# Designing a Two-Helix Binder Against FecR

The target is the iron dicitrate transport regulator FecR from Gammaproteobacteria, a protein that helps relay the signal that iron citrate is available. The site poses a mixed chemical problem. One side is helical and largely greasy, with Ala8, Val11, Ala12, Ile15, Val19 and Leu51 interrupted by the charges of Asp16, Arg18 and Arg50. The other is built from strands and loops, where Arg267, Arg302 and Arg306 sit among Val265, Leu304, Trp307 and Trp308. A binder has to cover oily surface and answer charge at the same time.

The starting binder is a 68-residue protein with two helices that span both sides. Every structure and every binding outcome here is computed; nothing has been measured. Each mutant is compared with the template, the best design so far.

Target sequence: MSLAEPTAEVVAQAIDWRVRLASGLAPVEELEACVRWRRLHPSHEQAWQRLAVFDGRLGGMPPPQASQALRYRDRRTVLKGLALLLGGTALAGGTSLGLHGTPWLAEQRTATGERRRLALPDGGWLQMNSGTALDLAFDSQQRRVRLLAGEIMIQTGKQGAERPFWVDTPMGRLQALGTGFTVRLGEDSVLLAVEEGAVAVRPSAGQQTAAVVHAGEQARFDRQGVFAAQPLDRDALAWREGYLVVRQWPLARLCAELGRYRSGVLRCDPTVADLLISGVFPVGETDRALAALGHSLPVRARYLTRWWVTLEPA

Starting binder sequence: DDDDEIDYDLSEYSLEDAMEMLEVSSKSYEEFVRNYGDSDDEEEFKSTKREWKSFIRSARQKLMDLAQ

Modelled complex:
Amino acid sequence: MSLAEPTAEVVAQAIDWRVRLASGLAPVEELEACVRWRRLHPSHEQAWQRLAVFDGRLGGMPPPQASQALRYRDRRTVLKGLALLLGGTALAGGTSLGLHGTPWLAEQRTATGERRRLALPDGGWLQMNSGTALDLAFDSQQRRVRLLAGEIMIQTGKQGAERPFWVDTPMGRLQALGTGFTVRLGEDSVLLAVEEGAVAVRPSAGQQTAAVVHAGEQARFDRQGVFAAQPLDRDALAWREGYLVVRQWPLARLCAELGRYRSGVLRCDPTVADLLISGVFPVGETDRALAALGHSLPVRARYLTRWWVTLEPA
Amino acid sequence: DDDDEIDYDLSEYSLEDAMEMLEVSSKSYEEFVRNYGDSDDEEEFKSTKREWKSFIRSARQKLMDLAQ
Repeated sequence: MSLAEPTAEVVAQAIDWRVRLASGLAPVEELEACVRWRRLHPSHEQAWQRLAVFDGRLGGMPPPQASQALRYRDRRTVLKGLALLLGGTALAGGTSLGLHGTPWLAEQRTATGERRRLALPDGGWLQMNSGTALDLAFDSQQRRVRLLAGEIMIQTGKQGAERPFWVDTPMGRLQALGTGFTVRLGEDSVLLAVEEGAVAVRPSAGQQTAAVVHAGEQARFDRQGVFAAQPLDRDALAWREGYLVVRQWPLARLCAELGRYRSGVLRCDPTVADLLISGVFPVGETDRALAALGHSLPVRARYLTRWWVTLEPA
Repeated sequence: DDDDEIDYDLSEYSLEDAMEMLEVSSKSYEEFVRNYGDSDDEEEFKSTKREWKSFIRSARQKLMDLAQ
């Protein structure tokens, strides 16, 4: 074995580092410890590089997992007072309500497959789709939602409506000018769908003038600007009722979208990826949805485990 | 090794697949354990936990081929 050839123990250590850093719970100290470990010996770096060749998920990417790890912290809320005022069914609220503009603060996160509805302090509602993370900060000056991951539907309330209603994303700020809209945070862009009223969009790095998206429209935006508005795709809002409405989609697209509602990986074999499918699929019963595909397409779901599933030719 | 563990046959999968299995499964496992609550069935939790750990271990073992 050459001096640079990693031993089995060194390979095991490299694997452990990859797992620790991929967990979404790794603090900066662990990132630094990994770099120190990689520098201890050339064989450590060689083992690390053998693993790195398999993906770009760690190479060159900022660690959003560090930010998410900080939000992972147990958030059994201590801000329960607002629940009694709102009569809500689910909440995290401030520890105090005051005339001094004491903020109502709540951190909310849905697990994979979980959808949740929250009452807002203004009398409105917010619905969270699978894998959504957000912070609520309502005070005497503003009603603010900070969307960190996932997808939400908002219906704004009338209580204290003189205060602006903000939705902040990494890619820009939204201001509700009406009552009903949906926001989906993607990797490179945000999809805004407006059902009632209008929403003003200010990309984080873009021009000063806000673009306005009106009821019956949807638009995508990134940090630089807002793309041309399109007619609202009402089918895409069906998740609020627990369904995925699919019209002539490539199977690969259905696979990616159903994958949002289950843990693990749902893969689509390239040989069936372009088959077209239409239907209404329950997002709460993804195994049933996968089984039903064989009724209309020559495909089947092959389960290595419940967390590694491949759609393949039947 | 736990007495009830399942050994998954990963011979037809690539090392790239095994790395994805390991990373995704470890993240999902942590979410699963974190979200266990009073309303969950304890025996179902233990069984699912064992299945996760077995899958993670199998993916890890496949990746040890990098030491070969």

## Leu22 to Phe, Thr48 to Asn

The first mutant puts phenylalanine in place of Leu22, which packs against the target's Val19, and asparagine in place of Thr48, which hydrogen-bonds to Arg306 and leans on Arg306 and Trp307. Is it worse at binding FecR than the template?

Yes, it is predicted to be worse, so the template stays. Asn48 keeps the hydrogen bond and the Trp307 contact, but Phe22 finds no lasting partner on the target. The binder's Glu23 also loses its salt bridge with Arg18. Perhaps the bulkier ring fits poorly where leucine sat, though the two replacements are not separated.

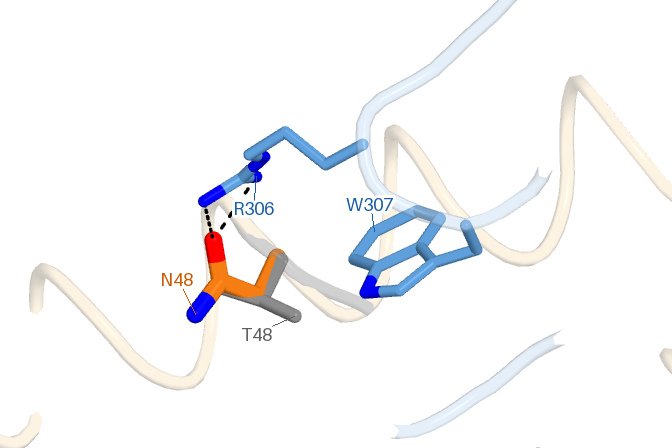
Asparagine in place of Thr48 near the target's Arg306 and Trp307, with the old side chain in gray, the new one in orange and the target's residues in blue. Dashes in these pictures mark polar contacts in a single prediction; the text goes by what most predictions agree on, which may be fewer bonds.

## Asp17 to Glu, Glu31 to Gln

Asp17 forms a salt bridge with Arg267 and packs on Trp308. Glu31 hydrogen-bonds to Thr112, to both its side chain and its backbone. Do glutamate at 17 and glutamine at 31 help or hurt?

They hurt, according to the prediction, and neither is kept. Glu17 holds the salt bridge but leaves Trp308, while Gln31 loses its hold on Thr112. Those missing hydrogen bonds may contribute, but the pair cannot be untangled here.

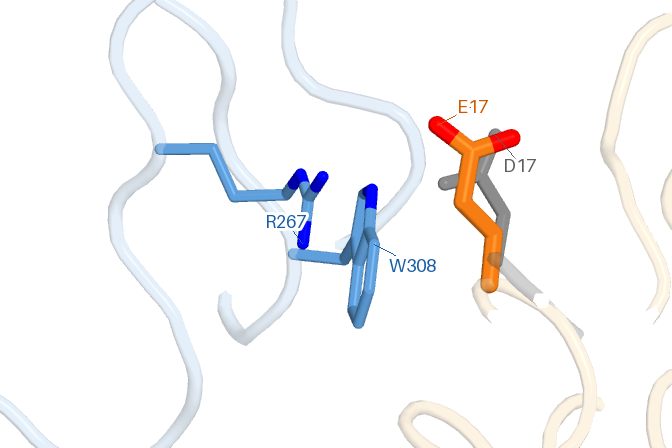
Glutamate in place of Asp17, beside the target's Arg267 and Trp308.

## Glu16 to Met, Arg34 to Ile, Arg60 to Ala

Glu16 packs on Phe54, and Arg34 only grazes Leu25. Arg60 does more, with a salt bridge to Asp16 and a hydrogen bond to the backbone of Ala12. With methionine, isoleucine and alanine in their places, is the mutant a tighter or a looser binder than the template?

Looser, by prediction, and the template is unchanged. The model gives no reliable placement for this mutant, so its new contacts can't be read. One plausible cost is the charge lost at position 60, since alanine cannot pair with Asp16.

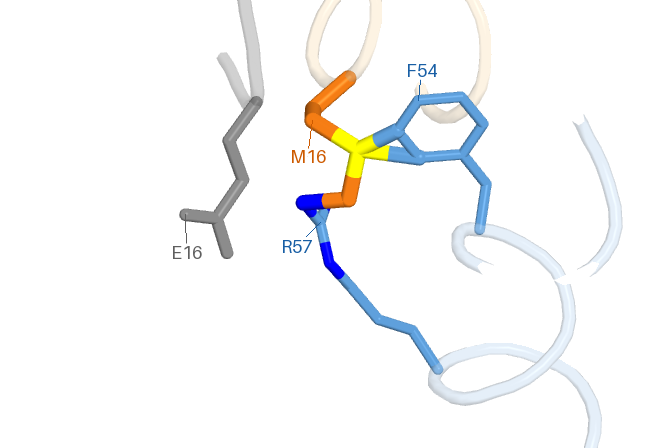
Methionine in place of Glu16, near the target's Phe54 and Arg57.

## Tyr8 to Lys, Asp17 to Phe, Phe55 to Val

Tyr8 rests on Thr305. Asp17 pairs with Arg267 and touches Trp308. Phe55 covers Leu304, Thr305 and Trp308. Is binding enhanced by lysine, phenylalanine and valine at these positions?

No, it is strongly diminished in the prediction, and all three are dropped. Again there is no dependable pose to inspect. Phenylalanine at 17 removes the negative charge facing Arg267, which probably matters, but any of the three could carry much of the loss.

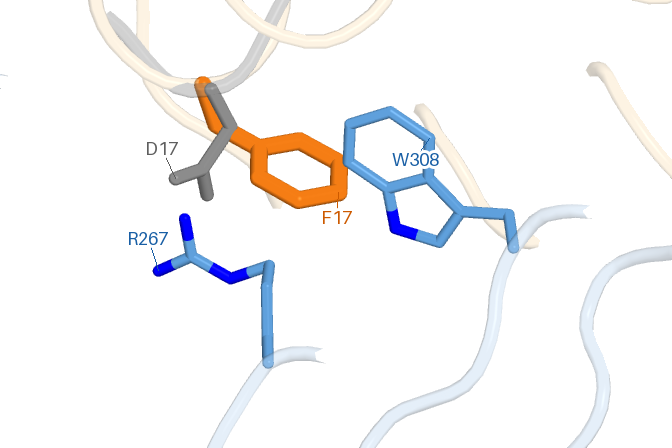
Phenylalanine in place of Asp17, beside the target's Arg267 and Trp308.

## Met19 to Tyr, Val24 to His, Lys27 to Val

Met19 packs on Arg18 and Phe54, Val24 on Gly264 and Val265, and Lys27 on Ser23. Would tyrosine, histidine and valine be a gain or a loss?

Neither: predicted binding is about the same, and the template stays as it was. Tyr19 gains a hydrogen bond to Arg18 and reaches Leu51, Phe54 and Asp55. His24 keeps only Val265, and Val27 moves to Ala22. Elsewhere, Glu23 gives up its salt bridge with Arg18. The new contacts appear to offset the lost ones.

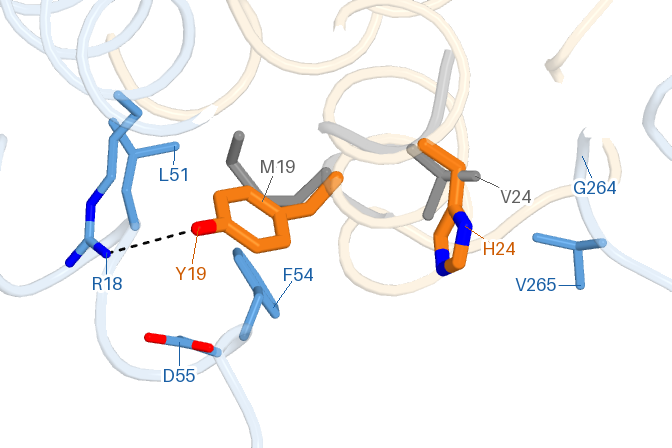
Tyrosine in place of Met19 and histidine in place of Val24, with the target's Arg18, Leu51, Phe54, Asp55, Gly264 and Val265.

## Glu31 to Arg, Phe55 to Trp

Here arginine replaces Glu31, the partner of Thr112, and tryptophan replaces Phe55, which packs on Leu304, Thr305 and Trp308. Suppose someone swapped both in. Would that be an upgrade?

No, it is a large predicted downgrade, and the template holds. The model settles on no trustworthy arrangement. Tryptophan is aromatic like phenylalanine but larger, and may not fit the same space. The charge reversal at 31 is an equally open suspect.

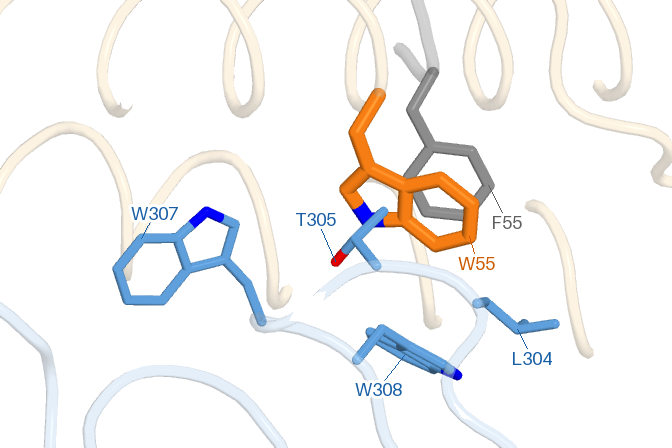
Tryptophan in place of Phe55, near the target's Leu304, Thr305, Trp307 and Trp308.

## Asn35 to Tyr, Phe55 to Ser

Asn35 lies at the edge, just brushing Ala111, while Phe55 has its three partners on the strands. Is the mutant with tyrosine at 35 and serine at 55 worse than the template?

Yes, predicted binding is worse, and neither replacement is carried forward. Tyr35 makes no lasting contact, and Ser55 has only a faint touch on Thr305. The binder also shifts, and Tyr13 loses its hydrogen bond to Arg302. Serine is probably too small and polar to stand in for the ring.

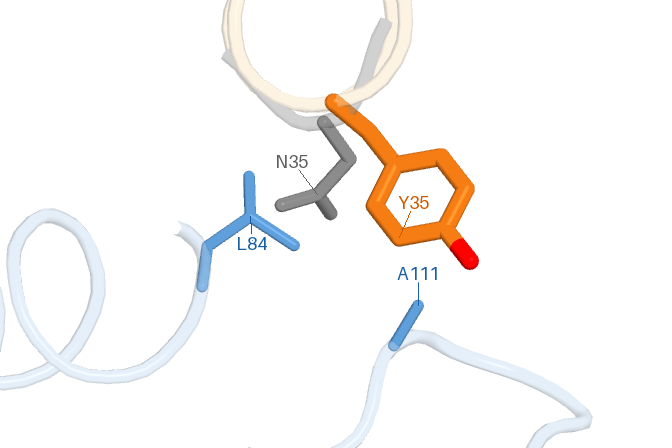
Tyrosine in place of Asn35, near the target's Leu84 and Ala111.

## Glu12 to Gln, Leu63 to Ile

Glu12 forms a salt bridge with Arg302, and Leu63 packs on Ile15. Do glutamine and isoleucine help or hurt?

Neither, as far as the prediction can tell, and the template is kept. Gln12 loses its partner, but Ile63 still packs on Ile15. At the end of the second helix, Met64 gains Ile15 while Leu66 lets go of Leu51. Isoleucine is as oily as leucine, which likely explains why position 63 takes it easily.

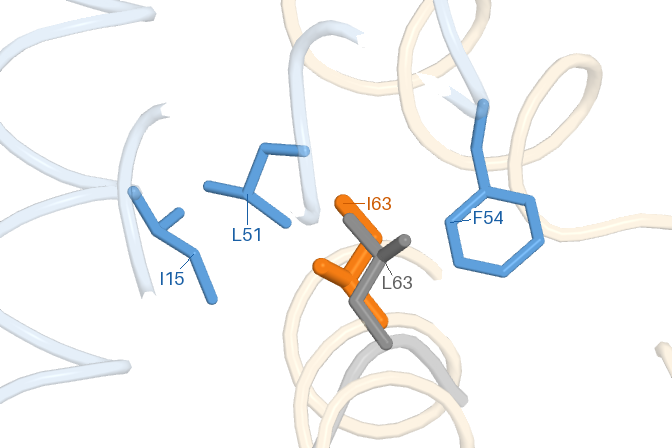
Isoleucine in place of Leu63, near the target's Ile15, Leu51 and Phe54.

## Lys27 to Met, Glu44 to Asn, Leu63 to Lys

Lys27 packs on Ser23, Glu44 sits just within reach of Arg306, and Leu63 covers Ile15. With methionine, asparagine and lysine there instead, is the mutant a tighter or a looser binder?

Much looser, the model predicts, so nothing changes in the template. No contacts can be read with confidence. Lysine at 63 would set a charge against greasy Ile15, a likely penalty, though the other two replacements may share the blame.

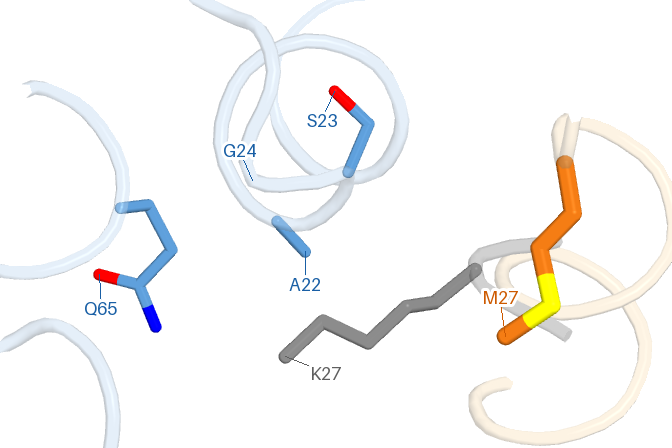
Methionine in place of Lys27, near the target's Ala22, Ser23 and Gly24.

## Glu20 to Leu, Ser25 to Gln, Ala67 to Leu

Glu20 packs on Val265 and Trp308 with no charged partner. Ser25 has no steady contact, and Ala67 packs on Ala8 and Val11. Is binding enhanced by leucine, glutamine and leucine?

Yes, predicted binding is better, and all three replacements enter the template. Leu20 keeps both neighbors, Gln25 hydrogen-bonds to the backbone of Trp307, and Leu67 reaches Val11, Ile15 and Leu51. More oily surface at 20 and 67 plausibly suits these neighbors, but the three arrive together and cannot be ranked.

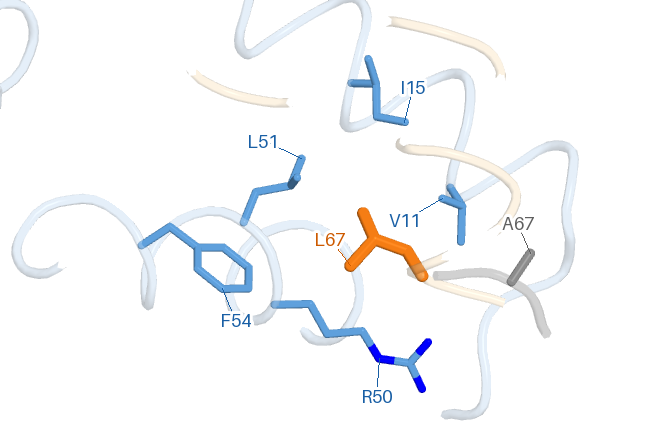
Leucine in place of Ala67, among the target's Val11, Ile15, Arg50, Leu51 and Phe54.

## Tyr8 to Asp, Leu15 to Gly, Glu51 to Tyr

Tyr8 packs on Thr305, Leu15 on Phe54, and Glu51 pairs with Arg306 while touching Trp307. Would aspartate, glycine and tyrosine be a gain or a loss for the new template?

A large loss, by prediction, and all three are left out. The pose is too uncertain to interpret. Glycine has no side chain to offer Phe54, which may be part of the story, but the trio can't be divided.

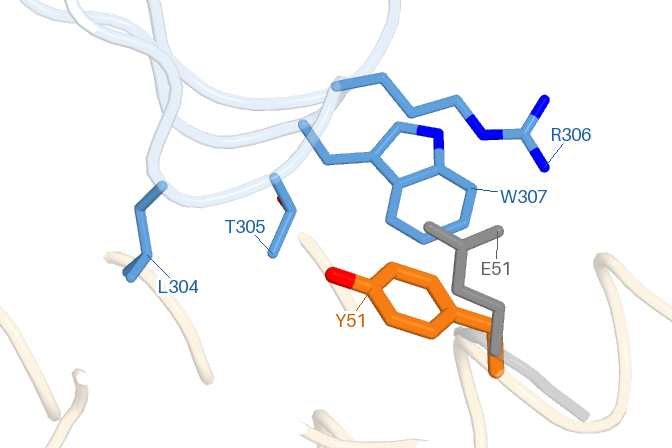
Tyrosine in place of Glu51, near the target's Leu304, Thr305, Arg306 and Trp307.

## Leu20 to Glu, Trp52 to Tyr, Phe55 to Trp

This mutant returns glutamate to position 20, where leucine packs on Val265 and Trp308. It also puts tyrosine in place of Trp52, a neighbor of Ser263 and Trp307, and tryptophan in place of Phe55, which now touches Trp307 as well as its earlier partners. Would that be an upgrade?

No, the prediction is a steep downgrade, and the template stands. No firm contacts emerge. Tryptophan at 55 has now accompanied two large predicted losses, which fits the idea that it is too big there, without proving it.

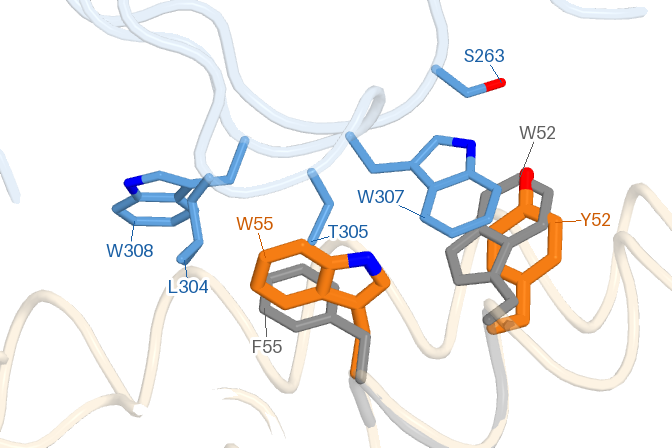
Tryptophan in place of Phe55 and tyrosine in place of Trp52, near the target's Ser263, Leu304, Thr305, Trp307 and Trp308.

## Asp17 to Glu, Ser26 to Ala

Glutamate at 17 returns, this time with alanine in place of Ser26, which hardly meets Val19. Asp17 still pairs with Arg267 and packs on Trp308. Is this mutant worse than the template?

No, it is predicted to be better, and both replacements are kept. Glu17 again holds Arg267 and gives up Trp308, while Ala26 packs on Val19. Gln25 now hydrogen-bonds to Thr305 instead of the backbone of Trp307. Losing serine's polar group beside Val19 may help, though the credit remains shared.

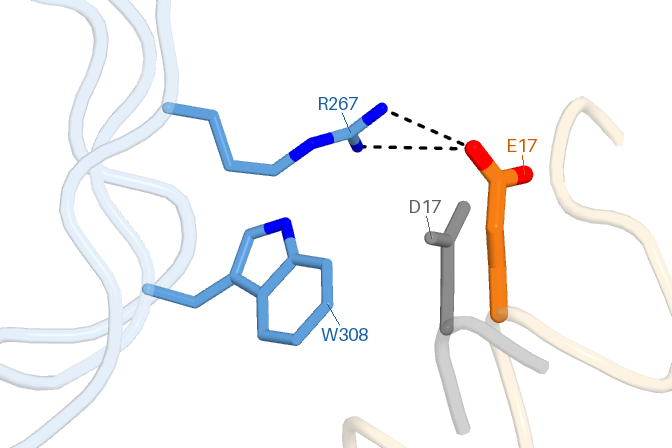
Glutamate in place of Asp17, beside the target's Arg267 and Trp308.

## Gln25 to Phe, Lys27 to Leu

Gln25 hydrogen-bonds to Thr305 and packs on it and Trp307. Lys27 lies along Ala22 and Ser23. Do phenylalanine and leucine help or hurt?

They hurt badly in the prediction, and the template keeps its glutamine and lysine. Phe25 retains only Trp307, Leu27 only Ser23, and the whole binder shifts. Phenylalanine cannot replace glutamine's side-chain hydrogen bond, a likely part of the cost.

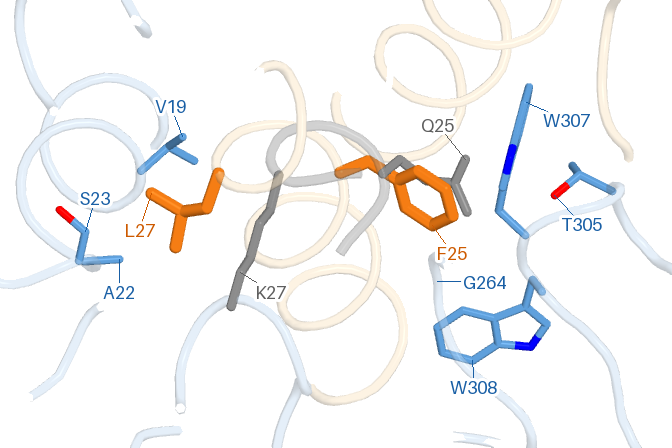
Leucine in place of Lys27 and phenylalanine in place of Gln25, near the target's Val19, Ala22, Ser23, Gly264, Thr305, Trp307 and Trp308.

## Ala18 to Val, Ser28 to Asn, Trp52 to Gln

Ala18 makes no lasting contact. Ser28 hydrogen-bonds to the backbone of Gly264 and packs on Trp307, which Trp52 now only skims. With valine, asparagine and glutamine, is the mutant a tighter or a looser binder?

Tighter, the model predicts, and all three join the template. The contacts do not explain why: Val18 still touches nothing steadily, Asn28 loses the hydrogen bond but keeps Trp307, and Gln52 stays marginal. Nearby, Ala26 moves from Val19 to Ala22 and Ser23.

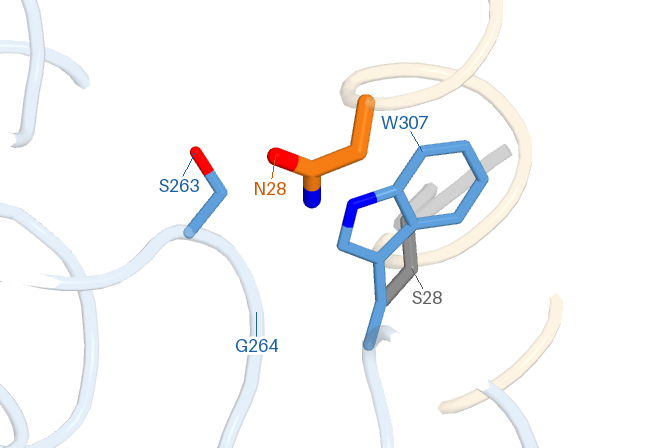
Asparagine in place of Ser28, near the target's Ser263, Gly264 and Trp307.

## Glu16 to Asn, Met19 to Phe, Glu31 to Tyr

Glu16 is at the margin near Val53, Met19 packs on Arg18 and Leu51, and Glu31 no longer has a steady partner. Is binding enhanced by asparagine, phenylalanine and tyrosine?

No, predicted binding falls sharply, and the template is unchanged. At the altered positions little seems wrong: Asn16 packs on Phe54 and Phe19 keeps both neighbors. But the pose shifts, and Gln25 loses Thr305. That loss may matter, yet the contacts do not account for so large a drop.

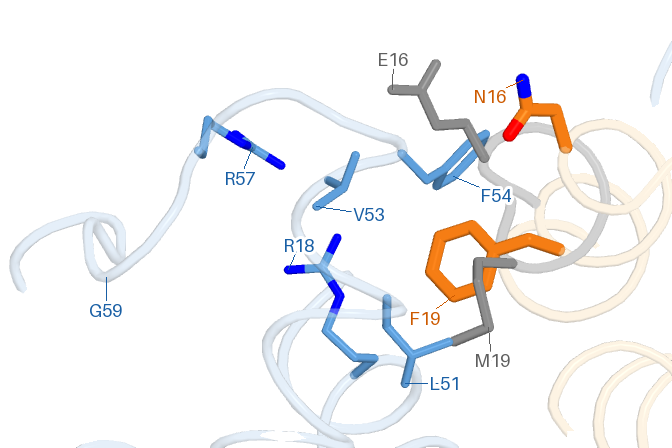
Phenylalanine in place of Met19 and asparagine in place of Glu16, near the target's Arg18, Leu51, Val53, Phe54, Arg57 and Gly59.

## Leu20 to Glu, Ala26 to Thr

Leu20 now packs on Leu58, Met61 and Trp308, and Ala26 on Ala22 and Ser23. Would glutamate and threonine be a gain or a loss?

A loss, by prediction, so neither is adopted. Glu20 wins a salt bridge with Arg267 and touches Val265 and Trp308, but it gives up Leu58 and Met61. Thr26 turns to Val19, and Gln25 again loses Thr305. The new charge pair apparently does not repay the lost oily contact.

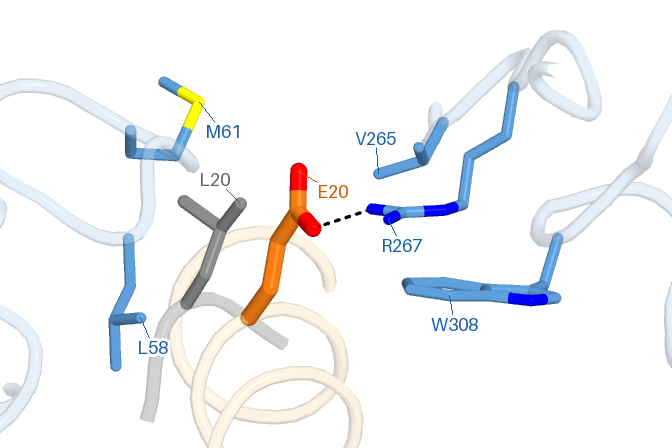
Glutamate in place of Leu20, near the target's Leu58, Met61, Val265, Arg267 and Trp308.

## The best design

The best design is the template that came out of the Val18, Asn28 and Gln52 mutant. It also carries Glu17, Leu20, Gln25, Ala26 and Leu67, and is predicted to bind far better than the starting binder.

Final binder sequence: DDDDEIDYDLSEYSLEEVMLMLEVQAKNYEEFVRNYGDSDDEEEFKSTKREQKSFIRSARQKLMDLLQ

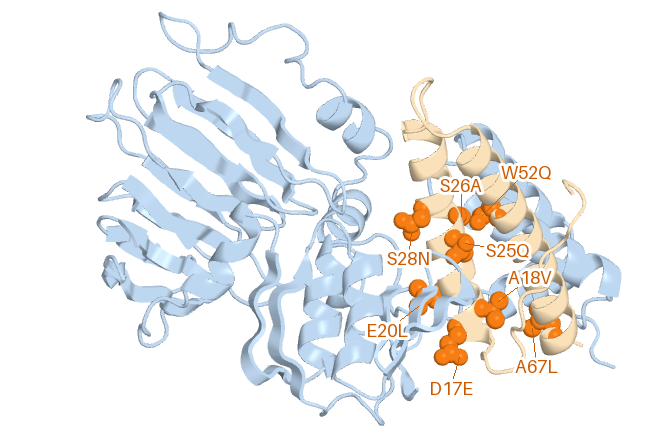
The whole final complex, with the target in pale blue, the binder in pale orange and the side chains that differ from the start as orange spheres.

## What this target wants from a binder

Against the target's helices, the predictions favor oily side chains at binder positions 22, 63, 64 and 67, facing Val11, Ile15, Val19 and Leu51. Leucine and isoleucine appear interchangeable at 63, while lysine there came with a large loss. Arg60 belongs in the same patch as the partner of Asp16.

Against the strands, they favor an acid at 17 for Arg267. Either aspartate or glutamate can make that salt bridge. Glu44 and Thr48 both engage Arg306 in the final model. Glu12 pairs with Arg302, yet its replacement by glutamine, made alongside a change at 63, cost nothing visible.

Phe55 looks worth keeping: valine, serine and tryptophan all came with losses, always in company. Leucine at 20 is favored over glutamate, and glutamine at 25 over phenylalanine, with the same caution. Small alanine suits 26 in the final model.

What to avoid is charge against the greasy helical patch, loss of charge opposite Asp16 or Arg267, and the assumption that more grease is always better. Methionine or leucine at 27 accompanied large predicted losses, while valine there was neutral in its own trio. The gains at 18, 28 and 52 remain unexplained, and are best treated as leads rather than rules.